The chemical problem at this site was how to cover exposed aromatic and aliphatic side chains while also accommodating the long, positively charged lysines and arginines around them. The target was an MmcQ/YjbR family DNA-binding protein from Bacteroidota, possibly a single domain of it.

Here is the target sequence: MVDVHTFKTLALALPDTEELPHFDRASFRWKKKIFATLRESDSLGMVQLSLTDQDVFCAFDSGQAFYPVPNAWGKGGSTFVNLSLVREDMLADALNCAYQNLISKHTAKGKKK

And here is the starting design, a 72-residue minibinder: NPPPPGTIAGRIAILESDIEPSIILMGMFLENVADDEDVDEEGREEDERKFRIYSDDLLSLIAQLLEARAQQ

The binder's first helix lay across the site, touching the target's F23, I34, M46, W73 and F80 and offering glutamates to its arginines. A loop followed, near the target's K33 and K109, and a second helix ran back past the target's N71, A72 and W73. Everything I describe, structures and outcomes alike, was computed rather than measured. Each mutant carried one or more replacements in the binder and was compared with the parent, meaning the best design up to that point.

We begin with F29V, for which the predicted affinity declined. In the first helix, both phenylalanine and valine touched the target's W73, but valine has no ring to offer an indole. Nearby, the binder's N32 and D36 lost their hold on the target's K33 and I34, so the larger side chain may have helped seat this end of the helix.

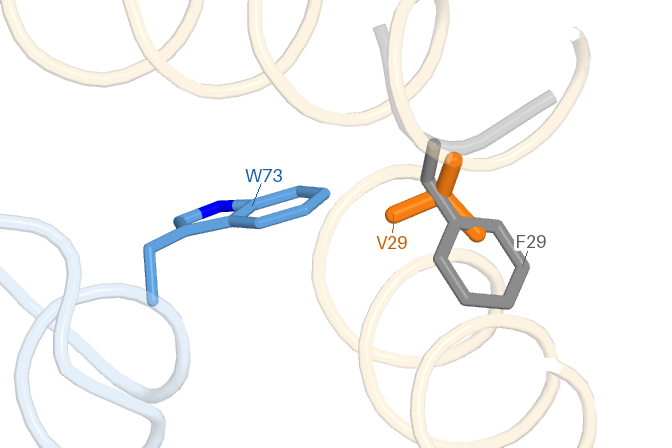
The binder's F29V beside the target's W73, with the old side chain in gray, the new one in orange and target residues in blue. These views use one predicted model apiece and draw its polar contacts as dashes; the text counts only contacts that most of the models share.

With M28R engineered into the binder, the modelled target found it an essentially unchanged partner. Arginine rested on the target's I34 and Q48 as methionine had, although a backbone hydrogen bond to the target's H22 disappeared. Its long aliphatic stem presumably stood in for methionine. The parent stayed.

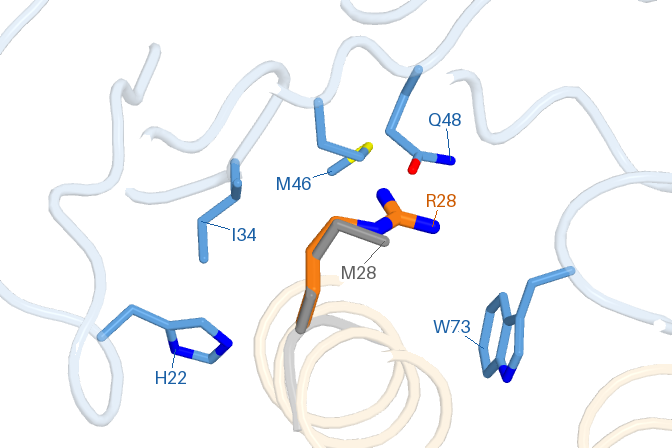
M28R with the target's H22, I34 and Q48.

The outcome of Y54S was a large loss of predicted binding. Tyrosine, on the second helix, had covered the target's A72 and W73, whereas serine reached only W73. Hydrogen bonds from the binder's D18 to N71 and S22 to W73 went too. I would infer that the broad ring supported the fit across this patch.

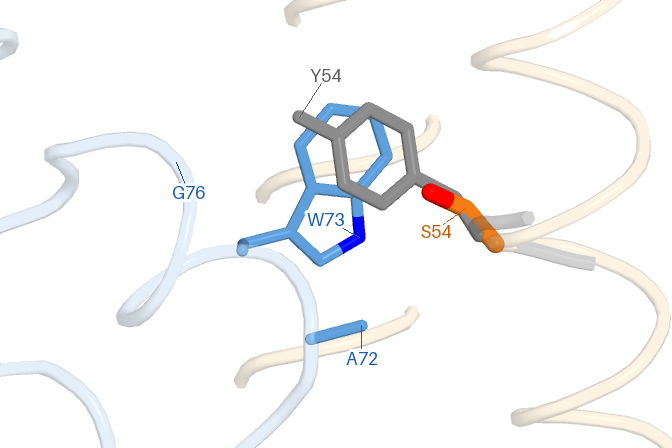
Y54S with the target's A72, W73 and G76.

The mutant P21L+Y54E came out as affinity-lowering in the prediction. Leucine kept proline's contact with the target's F80 and added V69, but glutamate let go of the target's A72 and put a charge beside W73. The binder's D18 also came away from the target's P70 and N71. Neither replacement could be blamed alone.

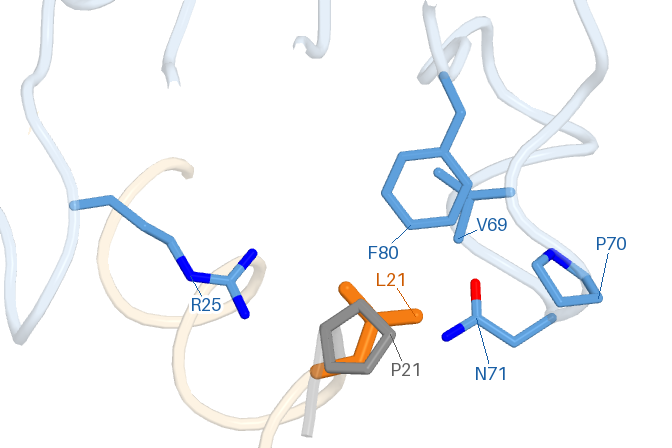
P21L with the target's V69, P70, N71 and F80.

For Y54M, the computed affinity declined. Methionine still touched the target's A72 and W73, though the binder's L61 slipped off N71. It cost less than serine had, which suggested that nonpolar bulk helped here but that a flexible chain was an incomplete substitute for a flat ring.

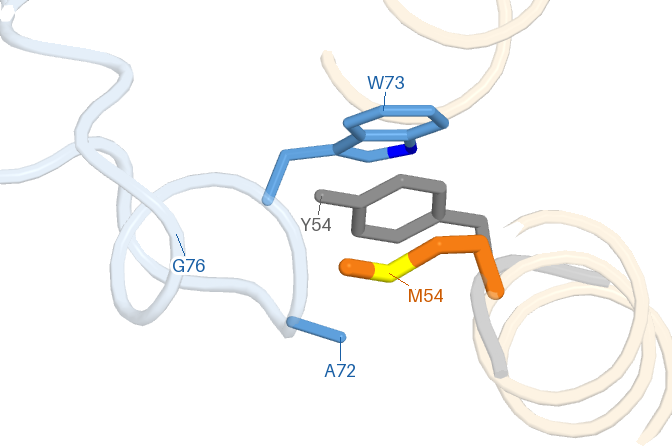
Y54M with the target's A72, W73 and G76.

Given D57F, the target was predicted to hold its partner about as tightly as before. On the second helix, aspartate had touched only the target's A72, while phenylalanine spread over N71, A72 and W73. But the binder shifted, losing the contacts of its D18 and the salt bridge from its E20 to the target's R25. Gains and losses may have cancelled, and the parent remained.

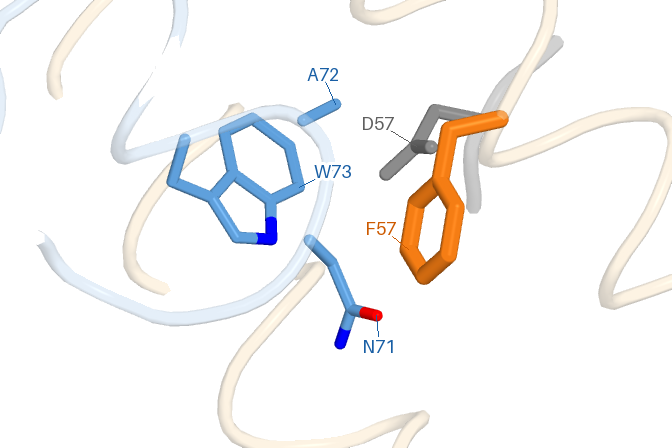
D57F with the target's N71, A72 and W73.

The result of N32Q was no real change in modelled binding. Asparagine, late in the first helix, had leaned on the target's K33 and hydrogen-bonded to it and to the backbone of I34. Glutamine, a methylene longer, made no lasting contact. Those attractive-looking bonds were apparently dispensable, but the replacement offered no reason to keep it.

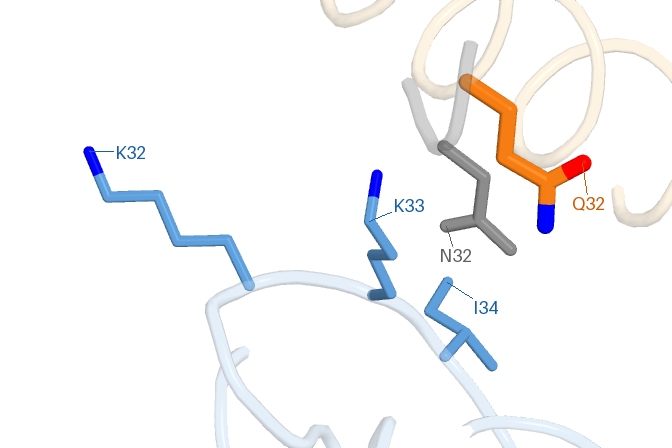
N32Q with the target's K32, K33 and I34.

The prediction classed I24V as affinity-enhancing, and it became the parent. Like isoleucine, valine sat against the target's F23 and R25 and made a backbone hydrogen bond to H22. The smaller branched side chain might have fitted more comfortably, but the contacts themselves did not explain the gain.

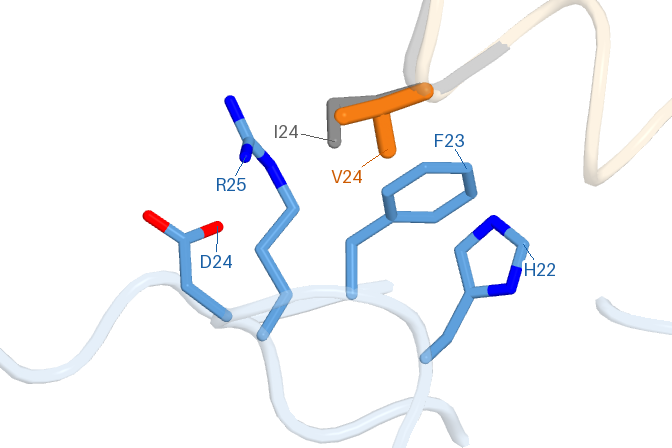
I24V with the target's H22, F23 and R25.

For L61S, the predicted affinity held steady, and the parent stayed. Leucine, toward the far end of the second helix, had rested on the target's N71, which serine only grazed. The binder's D18 also lost its hydrogen bond to N71. Hydrophobic bulk seemed unnecessary at this polar edge.

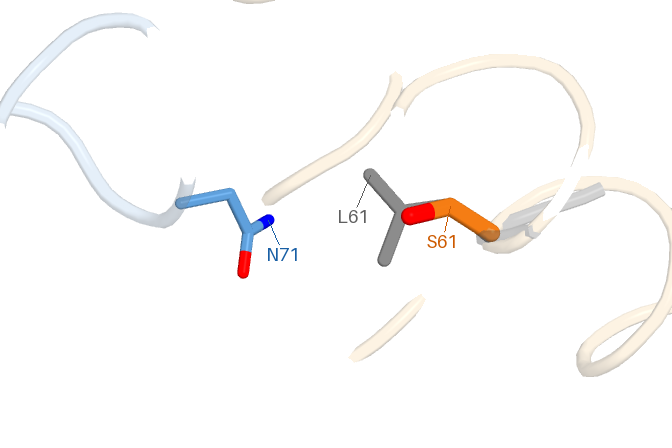
L61S with the target's N71.

With E42N built in, the modelled binder was much the same partner, and the replacement was set aside. Neither side chain, early in the second helix, engaged the target consistently. A salt bridge from the binder's D47 to the target's K109 vanished at no evident cost.

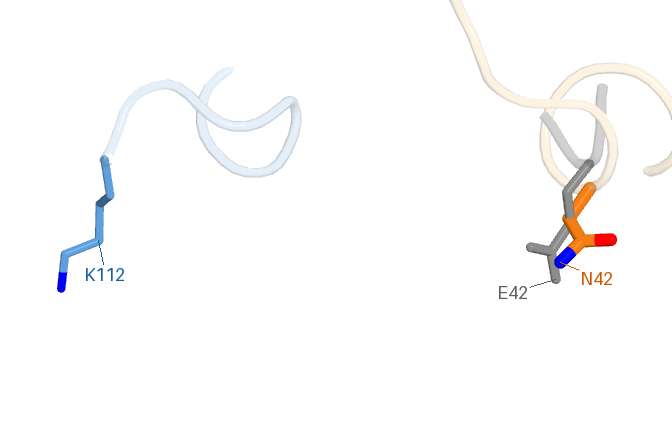
E42N with the target's K112.

The outcome of E20R+Y54Q was a large loss of computed binding. The binder's E20 had paired with the target's R25 and R39, and arginine, which shares their charge, found no stable partner. Glutamine stayed on the target's A72 and W73 and even added hydrogen bonds there. Both charge reversal and removal of the ring were plausible causes, and this mutant could not separate them.

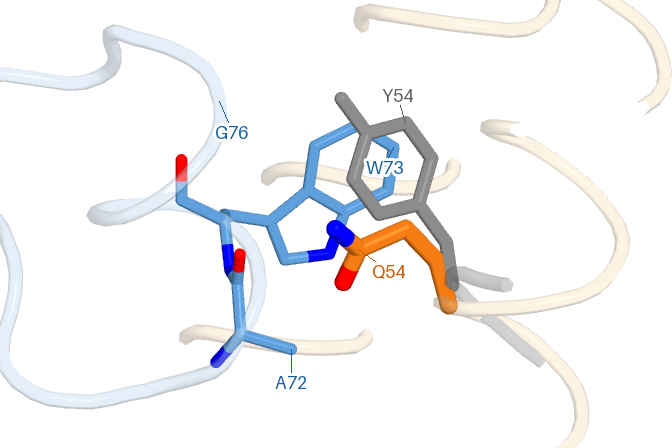
Y54Q with the target's A72, W73 and G76.

The mutant D40S+L66R was predicted to enhance affinity, and both replacements were carried forward. In the binder's loop, aspartate had merely brushed the target's K112. Serine hydrogen-bonded to the backbone of the target's K109 and lay against K111, while the binder's D38 gained a backbone bond to K111. Some first-helix contacts with the target's H22 and W73 faded. Position 66, on the second helix, had no persistent target contact before or after. The loop was the more visible explanation, but neither replacement was tested alone.

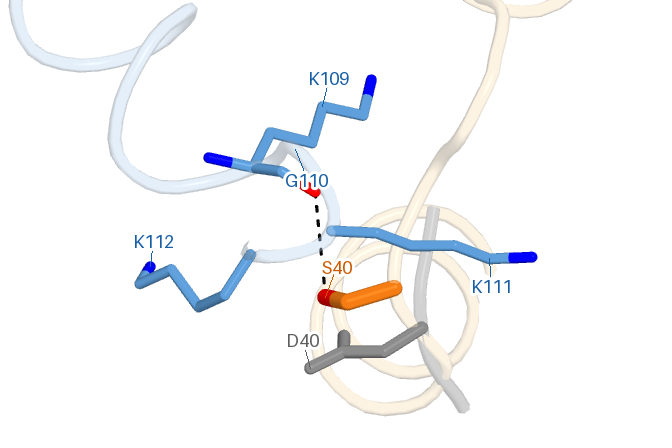
D40S with the target's K109, K111 and K112.

For P21Y, the modelled affinity held steady. Proline, early in the first helix, had touched the target's F80. Tyrosine also reached the target's R25, R39 and L44 and hydrogen-bonded to R39. That broader footprint brought no predicted advantage, and proline stayed.

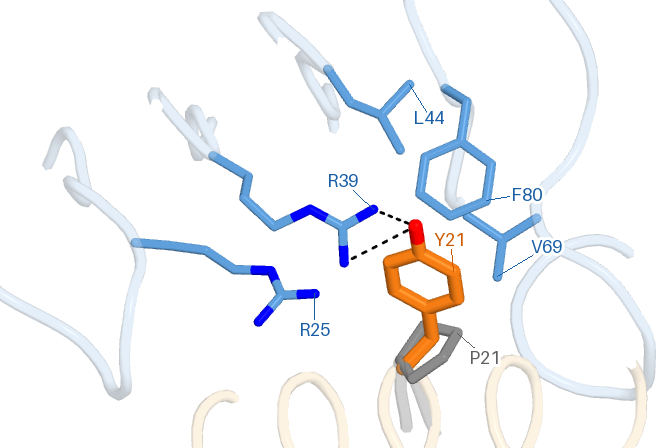
P21Y with the target's R25, R39, L44 and F80.

With D57N engineered in, the target was expected to find the binder a far looser partner. Asparagine touched the target's A72 just as aspartate had. It is tempting to blame the lost negative charge, but uncharged phenylalanine had been tolerated here in an earlier parent. The contacts left this large drop unexplained.

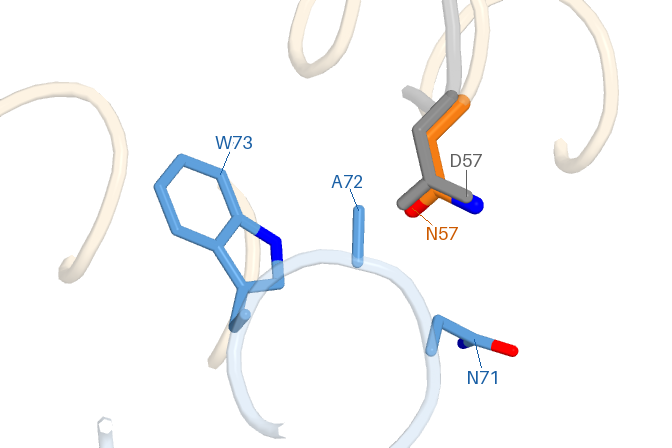
D57N with the target's N71, A72 and W73.

The result of L61I was a loss of predicted binding. Both isomers lay against the target's N71, and the binder's D57 even gained a hydrogen bond to the backbone of A72. Since serine had been tolerated, the trouble was perhaps isoleucine's bulky branching next to the helix backbone, though the contacts did not show it.

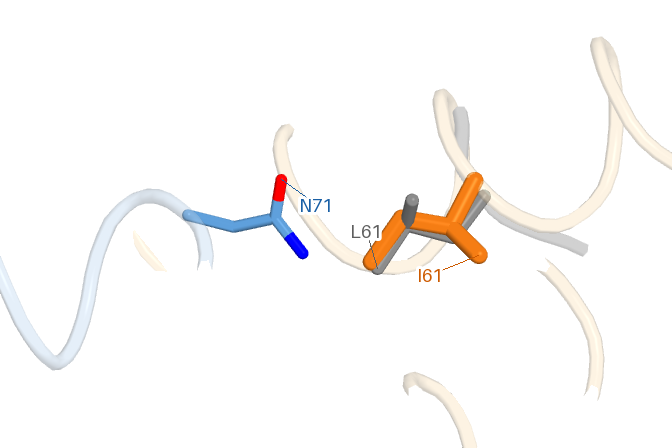
L61I with the target's N71.

The prediction marked S22L+M26W as strongly affinity-lowering. Both first-helix positions had only skimmed the target's W73. Leucine now pressed against it, tryptophan still hardly reached it, and the binder's D18 and L61 lost their contacts with the target's N71. Added bulk may have disturbed the fit, although I cannot assign that to either replacement.

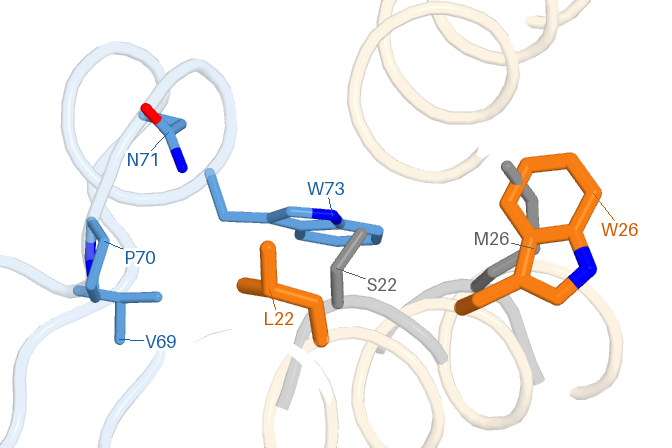
S22L+M26W with the target's N71 and W73.

For S40E, the computed affinity declined. Glutamate touched the target's K112 but gave up serine's hydrogen bonds to K109, and the backbone bond from the binder's D38 to the target's K111 went as well. An acid might look ideal among lysines, yet neither acid at this position formed those bonds. A small, neutral side chain probably let the backbones approach.

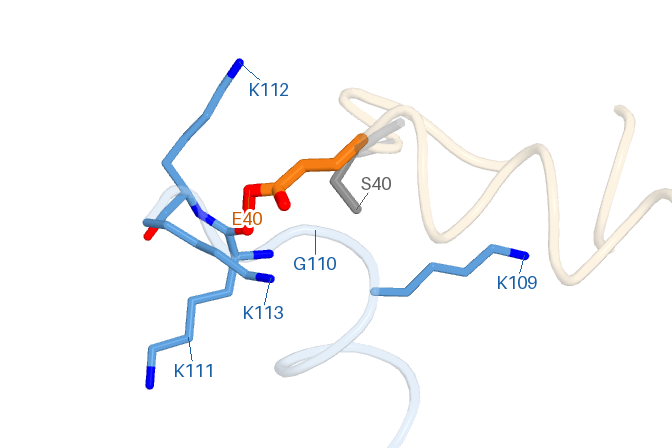
S40E with the target's K109, K111 and K112.

With P21T built in, the target was predicted to find a tighter partner, and this mutant became the parent. Threonine only brushed the target's V69 and F80, where proline had sat firmly on F80. The binder's S22 regained its hydrogen bond to the target's W73, while its E20 lost the salt bridge to R39. The start of the helix may have settled differently, but direct contact did not account for the gain.

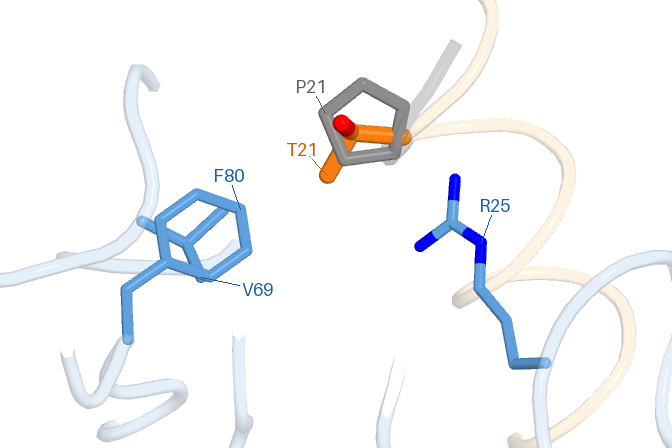
P21T with the target's R25, V69 and F80.

That left P21T+I24V+D40S+L66R as the best design overall, predicted to bind far better than the start, with a confidently modelled interface.

Here is its sequence: NPPPPGTIAGRIAILESDIETSIVLMGMFLENVADDEDVSEEGREEDERKFRIYSDDLLSLIAQLREARAQQ

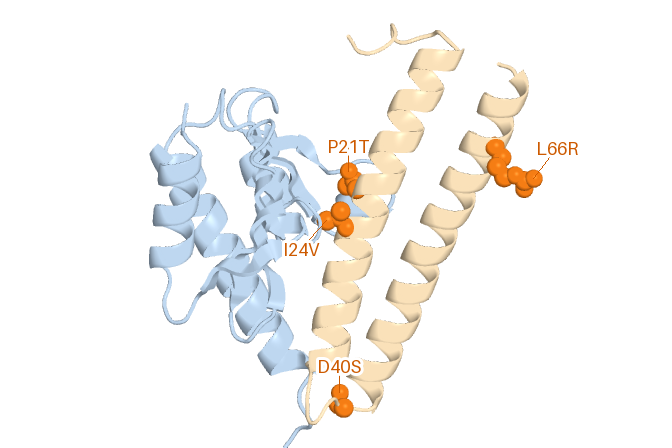
The final complex, with the target in pale blue, the binder in pale orange and the side chains that differ from the start as orange spheres.

So what did this target want from a binder? The predictions favored aromatic side chains at binder positions 29 and 54, against the target's W73. Along the first helix, the binder's I23, V24, L25 and M28 supplied the nonpolar face, with valine preferred to isoleucine at 24 and arginine tolerated at 28. Threonine did best at 21. In the loop, serine at 40 was favored, apparently for pairing with the target's backbone around K109. The binder's E20, E31, D35, D36 and D47 met the basic rim, although individual salt bridges could be lost without evident penalty.

The predictions argued against giving up either aromatic ring, and against glutamate at 40, asparagine at 57 and isoleucine at 61. They also disfavored enlarging 22 and 26 together, and reversing the charge at 20 together with glutamine at 54. Positions 32 and 42 tolerated the replacements tried. Above all, the predictions seemed to favor a good fit around the target's W73 and along its lysine-rich tail over simply adding contact.